Substitutions in a minibinder against HutD

The starting design is a 63-residue minibinder modelled with its fourth strand paired against the N-terminal strand of its target, HutD from Micrococcaceae. All structures and outcomes here come from computed predictions of the interface, and no affinity has been measured.

Target sequence: MRLVLRAGSHREVADGALEVAASPDTPRRERWQWDIRVFEAATAPNGSQRKGVPVSANLGRGDGSASRIEVRADAELVRPEIQVRSVGTGFDVKRELQEVVAVIVGSGSALAEGRHRLRELDALILEGDDPYFLRMEPGPDFDATVAVIRLKGTGSIGWVP

Starting binder sequence: RRRRRYRYVLIVARVRRNRNGRRERVIYYLYREDGIWTLEYRFNGQHIERFSDDLDELLAVIQ

A model of the two together, with the target as the first chain:
Amino acid sequence: MRLVLRAGSHREVADGALEVAASPDTPRRERWQWDIRVFEAATAPNGSQRKGVPVSANLGRGDGSASRIEVRADAELVRPEIQVRSVGTGFDVKRELQEVVAVIVGSGSALAEGRHRLRELDALILEGDDPYFLRMEPGPDFDATVAVIRLKGTGSIGWVP
Amino acid sequence: RRRRRYRYVLIVARVRRNRNGRRERVIYYLYREDGIWTLEYRFNGQHIERFSDDLDELLAVIQ
């Protein structure tokens, strides 16, 4: 099974950031593990008051601007990685057993397994018993750029969307 | 494709407890398109789509 979180319904959080996903998905008594947030390039970073060490990357948008993708994680539990890349003519998303993978479209569009279209700021998530391999293919303009996020040390997002 | 597909195989409403602890009505739309099963719904203020070649995986989400 594959999960898509559509853009436009990502949760707005402080400083105008959009929270794509988190574990836990809400503030609770549970131990915080990680979150994935998207900031507009003009927004000042606000990372000094938040837990965890961030990794970040700039993701180009369709209008020529860039968004900053920030992944924060409790390093005792989760090791985050971000790779920004072109979809090009297509590539395989590979996921390890104890790994959650998120793919966020920055510009253009892409097809998950040649069938499910992802558009700007849509997020594909692979977790739990989801496939360990998924083909990403370009949309008709062959101009898609994505952020591929890996959360190593956890096998699931820890909640049912 | 921008056109809404009106050939839903199943439409089911459930009441779920959302991230704020409140009861929220969720309407699940199940359909097949381009050879894949898709389950579409809104919950916790999110627009969610799940897709699979295995229908039973999607039906399990609705339970």

Binder His47, Glu49 and Phe51 form backbone hydrogen bonds with target Arg6, Val4 and Arg2, respectively, while the binder's helix rests against target Met1. Each trial alters the parent, meaning the best design so far.

1. Binder Phe43 grazes target Val160 and Pro161, while His47 pairs with target Arg6 and bonds to Ser9. Do F43L and H47F together affect binding? They seem to: predicted binding weakens greatly. The variant cannot be placed reliably on the target, so there are no new contacts to show which substitution is responsible.

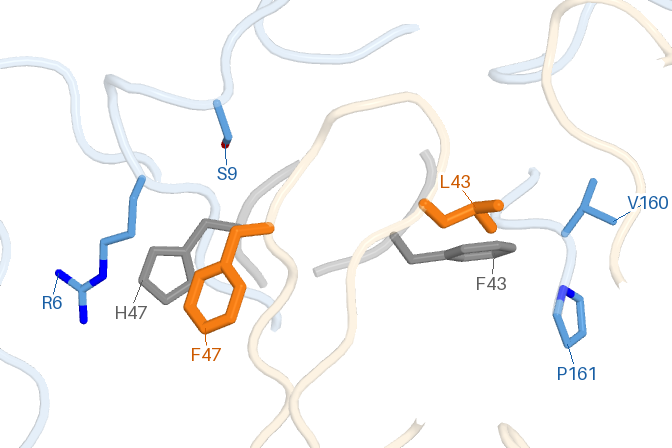
H47F and F43L near target Arg6, Ser9, Val160 and Pro161, with old side chains gray, new ones orange and target residues blue. The close-ups each come from a single predicted structure, whose polar contacts are dashed; the text counts only contacts that most of the models share.

2. Binder Ser52 lies against target Met1, and Phe43 skims target Val160 and Pro161. Does combining F43N with S52Y damage the interface? Yes, predicted binding suffers badly. No dependable complex emerges. Losing an aromatic ring from the binder's sheet or crowding target Met1 could each contribute.

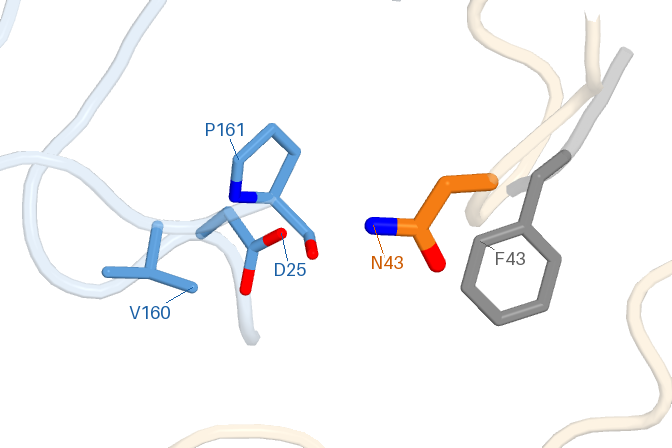
F43N with target Asp25, Val160 and Pro161.

3. Binder Gln46 only brushes target Leu5, Ser9, Val20 and Trp159. Is Q46Y a gain, a loss or neutral for binding? A predicted gain, and it is carried forward. Tyr46 settles against target Leu5, Asp25, Trp159 and Pro161, although binder Arg50 loses touch with that proline. The broad ring probably covers this largely nonpolar patch better than a flexible amide does.

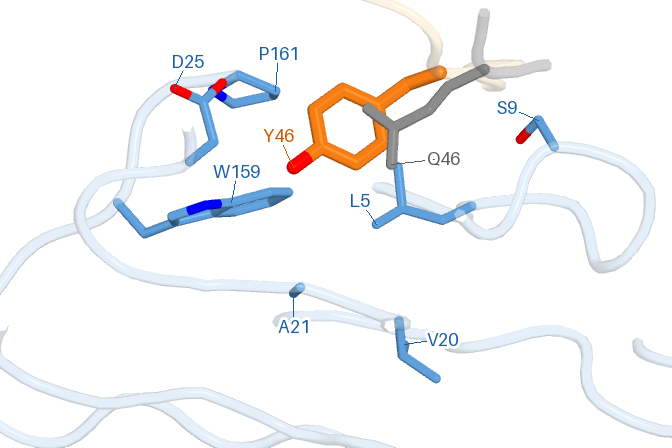
Q46Y with target Leu5, Asp25, Trp159 and Pro161.

4. Binder Asn20 lightly touches target Thr26 and Arg28, and Asp53 forms a salt bridge with target Arg115. Do N20R and D53E change binding? They seem to: predicted binding improves, and both are kept. Arg20 finds no lasting partner, while Glu53 bridges to target Arg2 instead. The longer acid may suit that arginine, though neither substitution is tested alone.

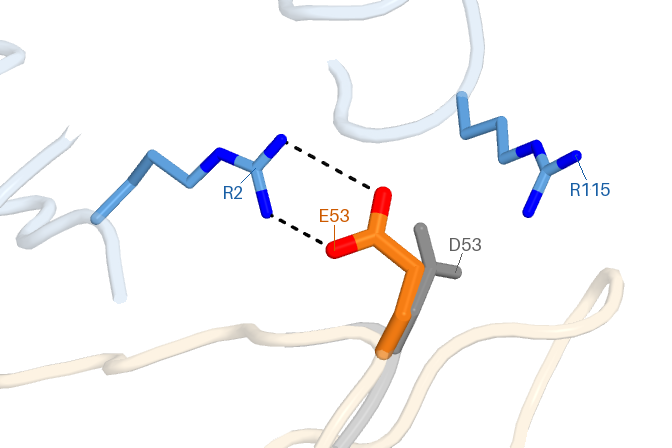
D53E with target Arg2 and Arg115.

5. In this parent, binder Phe43 just reaches target Pro161. Does F43Y harm the interface? No, binding is predicted to hold, and the parent stays. Tyr43 makes the same faint contact, and binder Asp34 now touches target Arg115. The added hydroxyl apparently matters little at this edge.

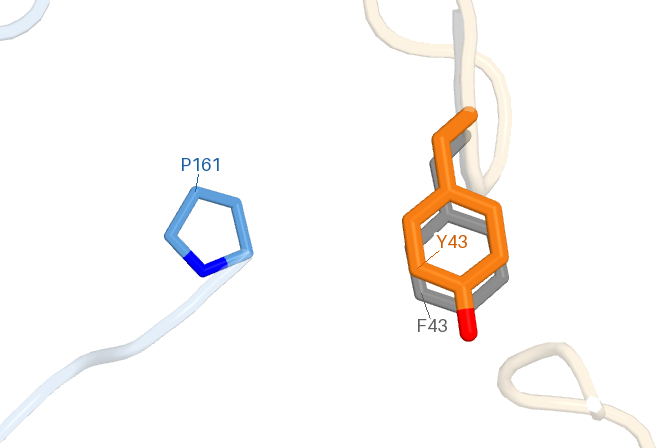
F43Y beside target Pro161.

6. Binder Ile48 rests on target Pro161, and Glu53 pairs with target Arg2. Do I48K and E53K amount to a gain, a loss or neither? A large predicted loss. Lys48 lies along target Leu3, Leu5 and Trp159 and bridges to Asp25, but Lys53 has no partner, and binder Glu49 loses target His116. A positive charge near the target's arginines, or one on a nonpolar patch, may outweigh the new contacts.

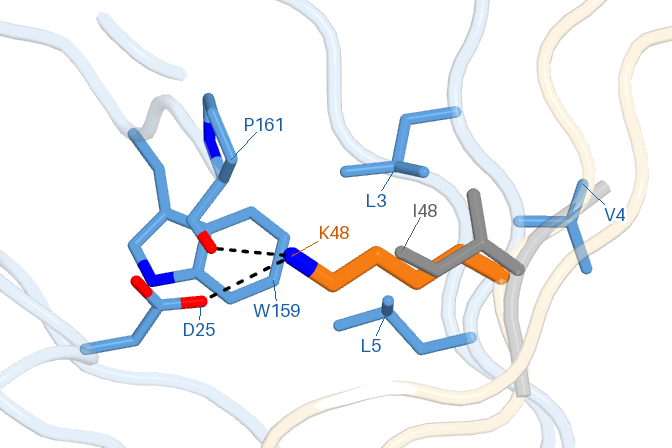
I48K with target Leu3, Leu5, Asp25, Trp159 and Pro161.

7. Binder Gly21, in the second strand, has no persistent contact with the target. Does G21V influence binding? It seems to: computed binding weakens sharply. Val21 finds no partner either, and binder Arg19 loses its contact with target Thr26. These changes hardly explain the result; perhaps the backbone needs glycine's flexibility here.

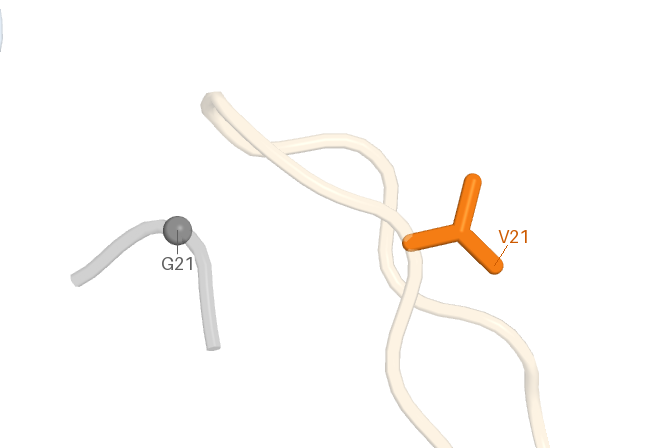
G21V, with the old binder laid onto the new pose and no target residue near enough to draw.

8. Binder Gly45 skims target Ser9, and Leu58 presses against target Met1. Do G45F and L58K hurt the interface? Yes, predicted binding suffers severely. The variant has no trustworthy placement. A bulky ring may strain the loop, or lysine may spoil the helix's nonpolar contact with the methionine.

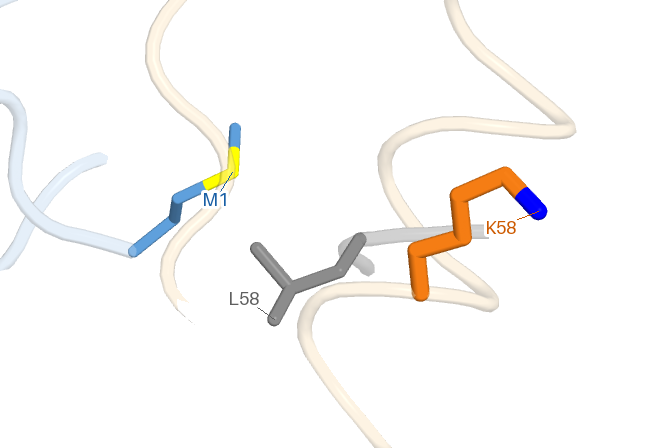
L58K near target Met1, with the variant laid onto the parent's pose.

9. Binder Glu57 touches target Met1 and hydrogen-bonds to its backbone, while Gly45 grazes target Ser9. Is G45E with E57K a gain, a loss or neutral? A predicted loss. Glu45 only brushes target Ser9 and Arg11, and Lys57 scarcely reaches target Met1. The missing hydrogen bond is a plausible cause, as is replacing the loop glycine.

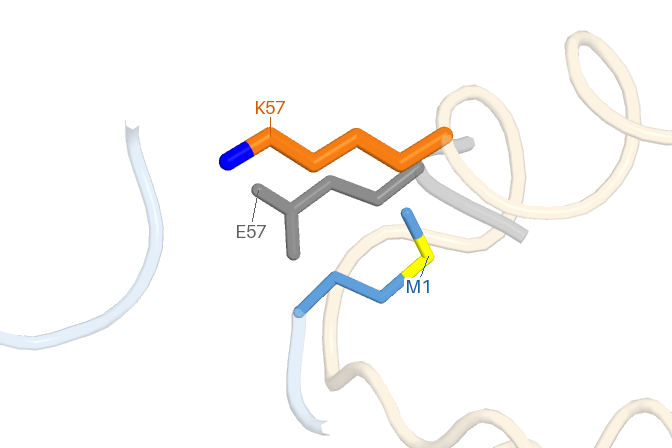
E57K beside target Met1.

10. Binder Phe51 nestles among target Arg2, Val4, His116 and Leu124, and Glu53 bridges to the same arginine. Do F51D and E53Q alter binding? They seem to: predicted binding weakens greatly. No reliable bound arrangement is found. Aspartate probably suits the ring's partly nonpolar site poorly, and glutamine cannot keep the salt bridge.

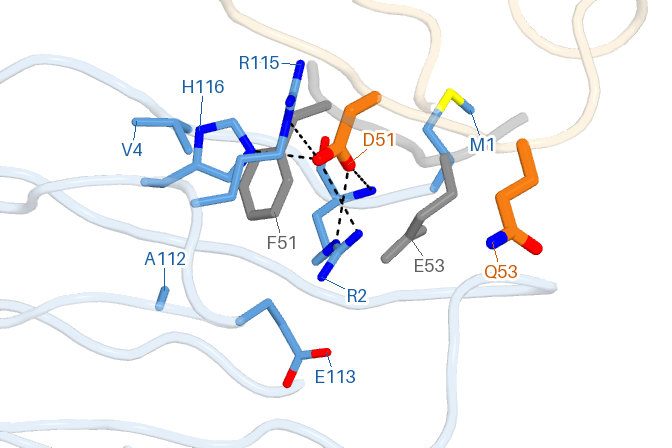
F51D and E53Q with target Arg2, Val4, Arg115 and His116.

11. Does F51I alone, replacing that same ring among target Arg2, Val4, His116 and Leu124, damage the interface? Yes, binding is expected to suffer heavily. Binder Ile51 keeps the backbone pairing but loses target Val4 and Leu124, and binder Glu49 lets go of target His116. Being hydrophobic is apparently insufficient: the site seems to need phenylalanine's reach and flat shape.

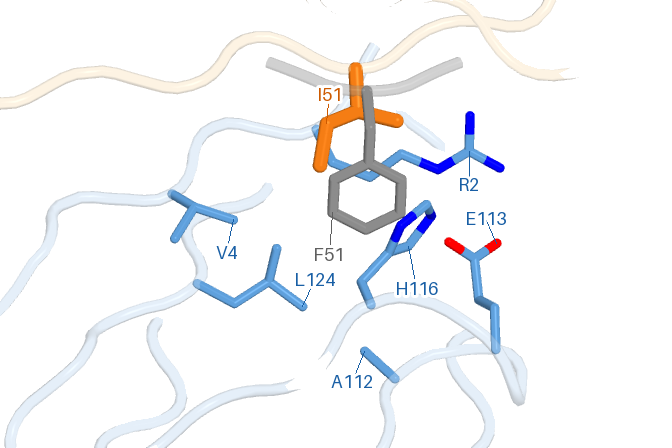
F51I with target Arg2, Val4, His116 and Leu124.

12. With binder Phe51 in that pocket and Glu57 bonded to target Met1, do F51Y and E57D bring a gain, a loss or no change? A large predicted loss. Tyr51 hydrogen-bonds to target Arg6 but loses Leu124, Asp57 hardly reaches target Met1, and binder Glu49 loses target His116. The hydroxyl may shift the ring, and the shorter acid may fall short of its partner.

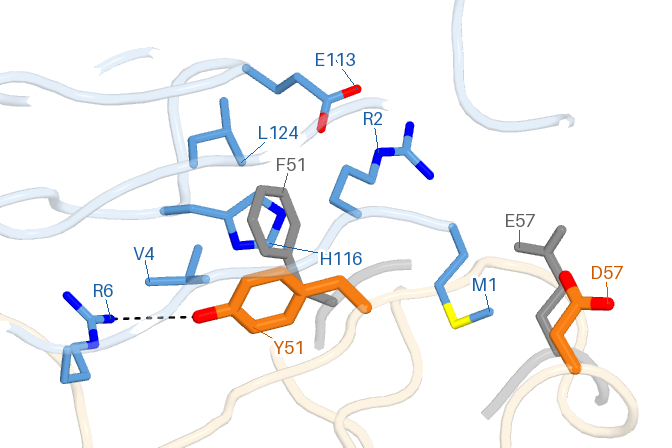
F51Y and E57D with target Met1, Arg6, His116 and Leu124.

13. Binder Tyr41 has no stable target contact in the current parent. Does Y41F affect binding? It doesn't appear to: the prediction is about level, and the parent is retained. Phe41 meets target Pro161 while binder Tyr46 gives it up, so one contact may simply replace another.

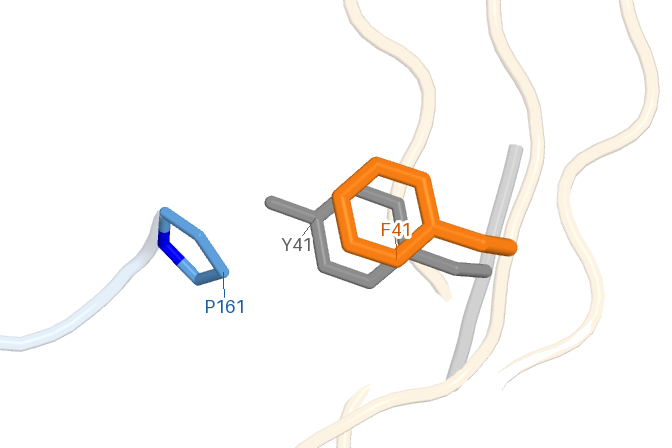
Y41F beside target Pro161.

14. Binder Thr38 touches target His116, and Glu53 bridges to target Arg2. Do T38V and E53Y damage the interface? No, they are predicted to benefit binding, and both enter the parent. Val38 keeps the histidine contact, and binder Glu33 gains a hydrogen bond there. Tyr53 lies against target Arg2, Glu113 and Arg115, hydrogen-bonding to the latter two. This broader fit may be worth more than the salt bridge, though valine could share the credit.

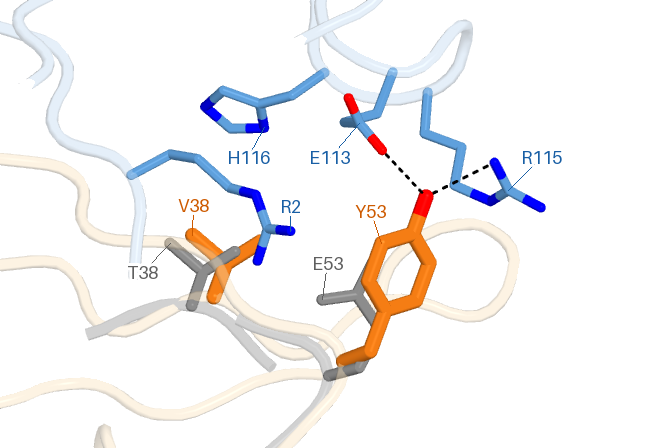
E53Y and T38V with target Arg2, Glu113, Arg115 and His116.

15. Binder His47 and Glu49 both lean on target Arg6, with Glu49 forming a salt bridge to it and a hydrogen bond to target His116. Is H47E with E49R a gain, a loss or neutral? A large predicted loss. No credible complex results. Repulsion between binder Arg49 and target Arg6 is a reasonable suspect, but H47E cannot be cleared.

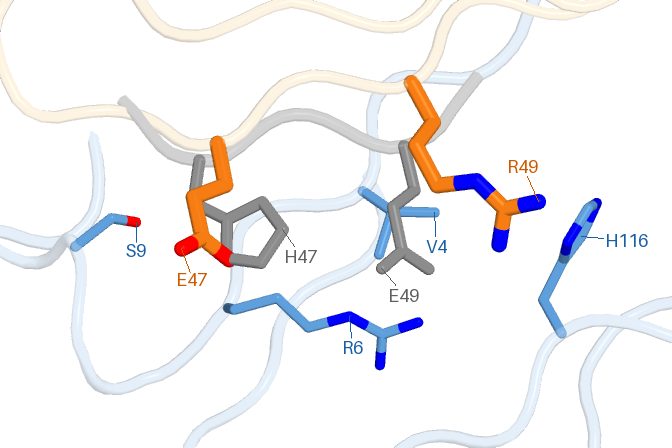
E49R and H47E with target Val4, Arg6, Ser9 and His116.

16. Binder Glu33 and Glu49 both hydrogen-bond to target His116, and Glu49 also bridges to target Arg6. Do E33W and E49Q matter for binding? They seem to: modelled binding weakens sharply. Trp33 rests on target Arg115, while Gln49 keeps the strand pairing and hydrogen-bonds to target Arg6. Losing the salt bridge and both histidine bonds probably accounts for the decline.

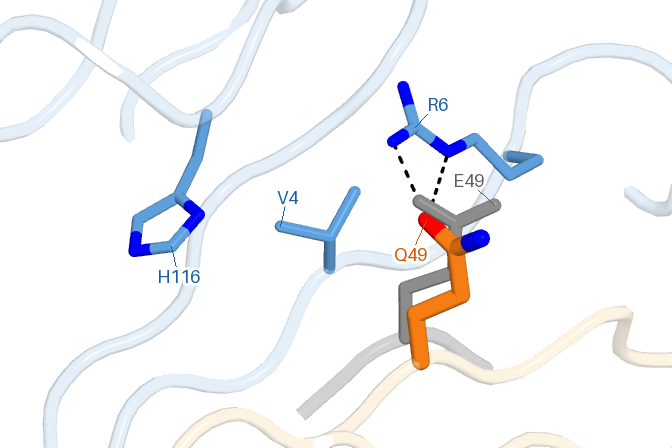
E49Q with target Val4, Arg6 and His116.

17. Binder Phe51 now touches target Ala112 and Glu113 as well as its earlier partners, and Glu57 still holds target Met1. Do F51Y and E57F impair the interface? Yes, predicted binding suffers greatly. The binder's position becomes uncertain. Phe57 has no side-chain group to keep the hydrogen bond, and Tyr51 may fit poorly, but their effects cannot be separated.

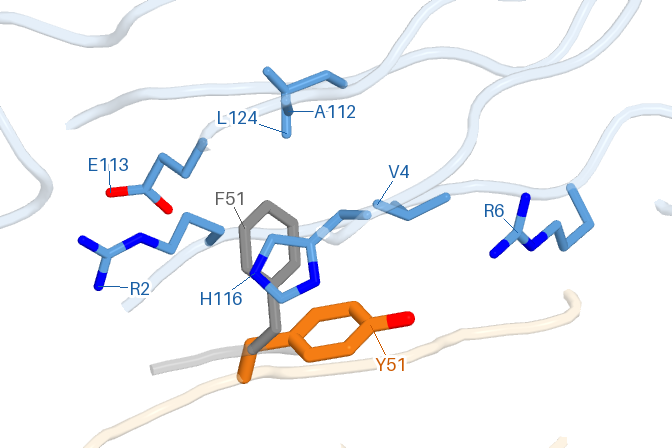
F51Y with target Arg2, Val4, Arg6, His116 and Leu124.

18. Binder Arg20 grazes target Arg28, and Tyr46 covers target Leu5, Trp159 and Pro161. Do R20N and Y46S count as a gain, a loss or neutral? A predicted loss. Asn20 has no regular partner, and Ser46 only brushes target Leu5 and Ser9. Uncovering the nonpolar patch is the likelier cause, in agreement with trial 3.

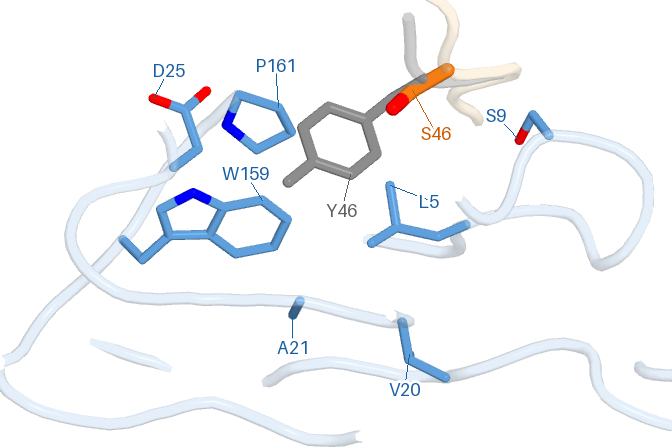
Y46S with target Leu5, Ser9, Trp159 and Pro161.

19. Binder Glu33 bonds to target His116, while Ser52 lightly touches target Met1 and Arg2. Do E33D and S52Y affect binding? They seem to: predicted binding weakens greatly. Tyr52 gains contact with target Met1, but Asp33 no longer reaches the histidine, and binder Arg50 loses target Leu3. The shorter acid may be at fault, or the bulky ring may disturb the paired strand.

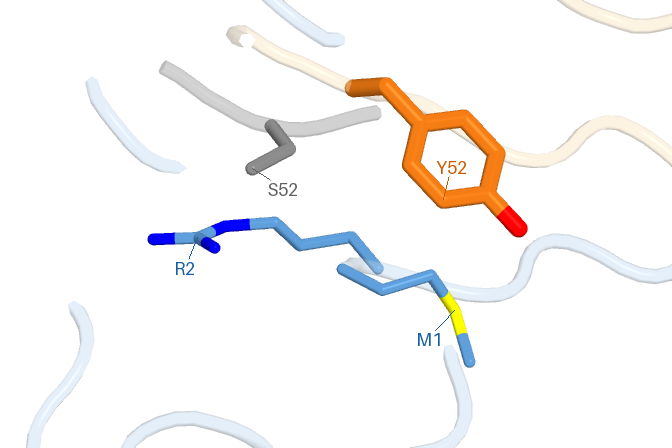
S52Y with target Met1 and Arg2.

The best design overall comes from trial 14. It carries N20R, T38V, Q46Y and D53Y (by way of Glu53), and its confidently modelled interface is predicted to be far better than the starting one.

Final binder sequence: RRRRRYRYVLIVARVRRNRRGRRERVIYYLYREDGIWVLEYRFNGYHIERFSYDLDELLAVIQ

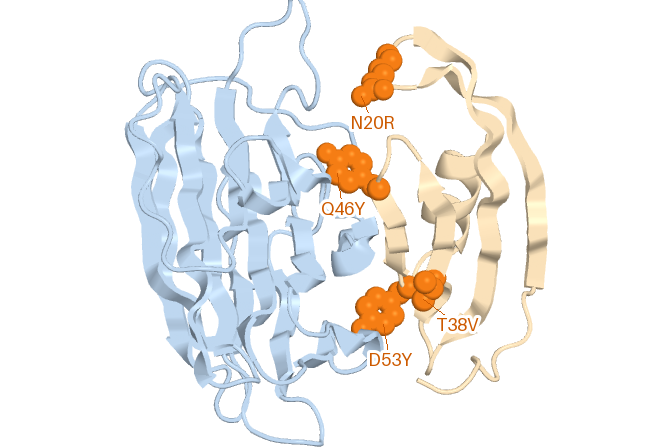
The final complex, with the target pale blue, the binder pale orange and side chains that differ from the start as orange spheres.

The predictions favor a binder that pairs with HutD's N-terminal strand through positions 47, 49 and 51. Along that strand they favor phenylalanine at 51, reaching target Val4 and Leu124, and glutamate at 49, engaging target Arg6 and His116. Tyrosines flank this core: binder Tyr46 covers target Leu5, Trp159 and Pro161, and binder Tyr53 meets target Arg2, Glu113 and Arg115. Only the benefit of Tyr46 is shown in isolation. In support, binder Glu33 and Val38 contact target His116, while binder Glu57 and the nonpolar Leu58 and Val61 hold target Met1.

The predictions disfavor isoleucine at binder position 51 and valine in place of Gly21. Paired substitutions also suggest avoiding tyrosine or aspartate at 51, positive charges at 48, 49, 53, 57 or 58, shorter acids at 33 or 57, and tyrosine at 52. Exchanging phenylalanine and tyrosine at 41 or 43 makes little predicted difference.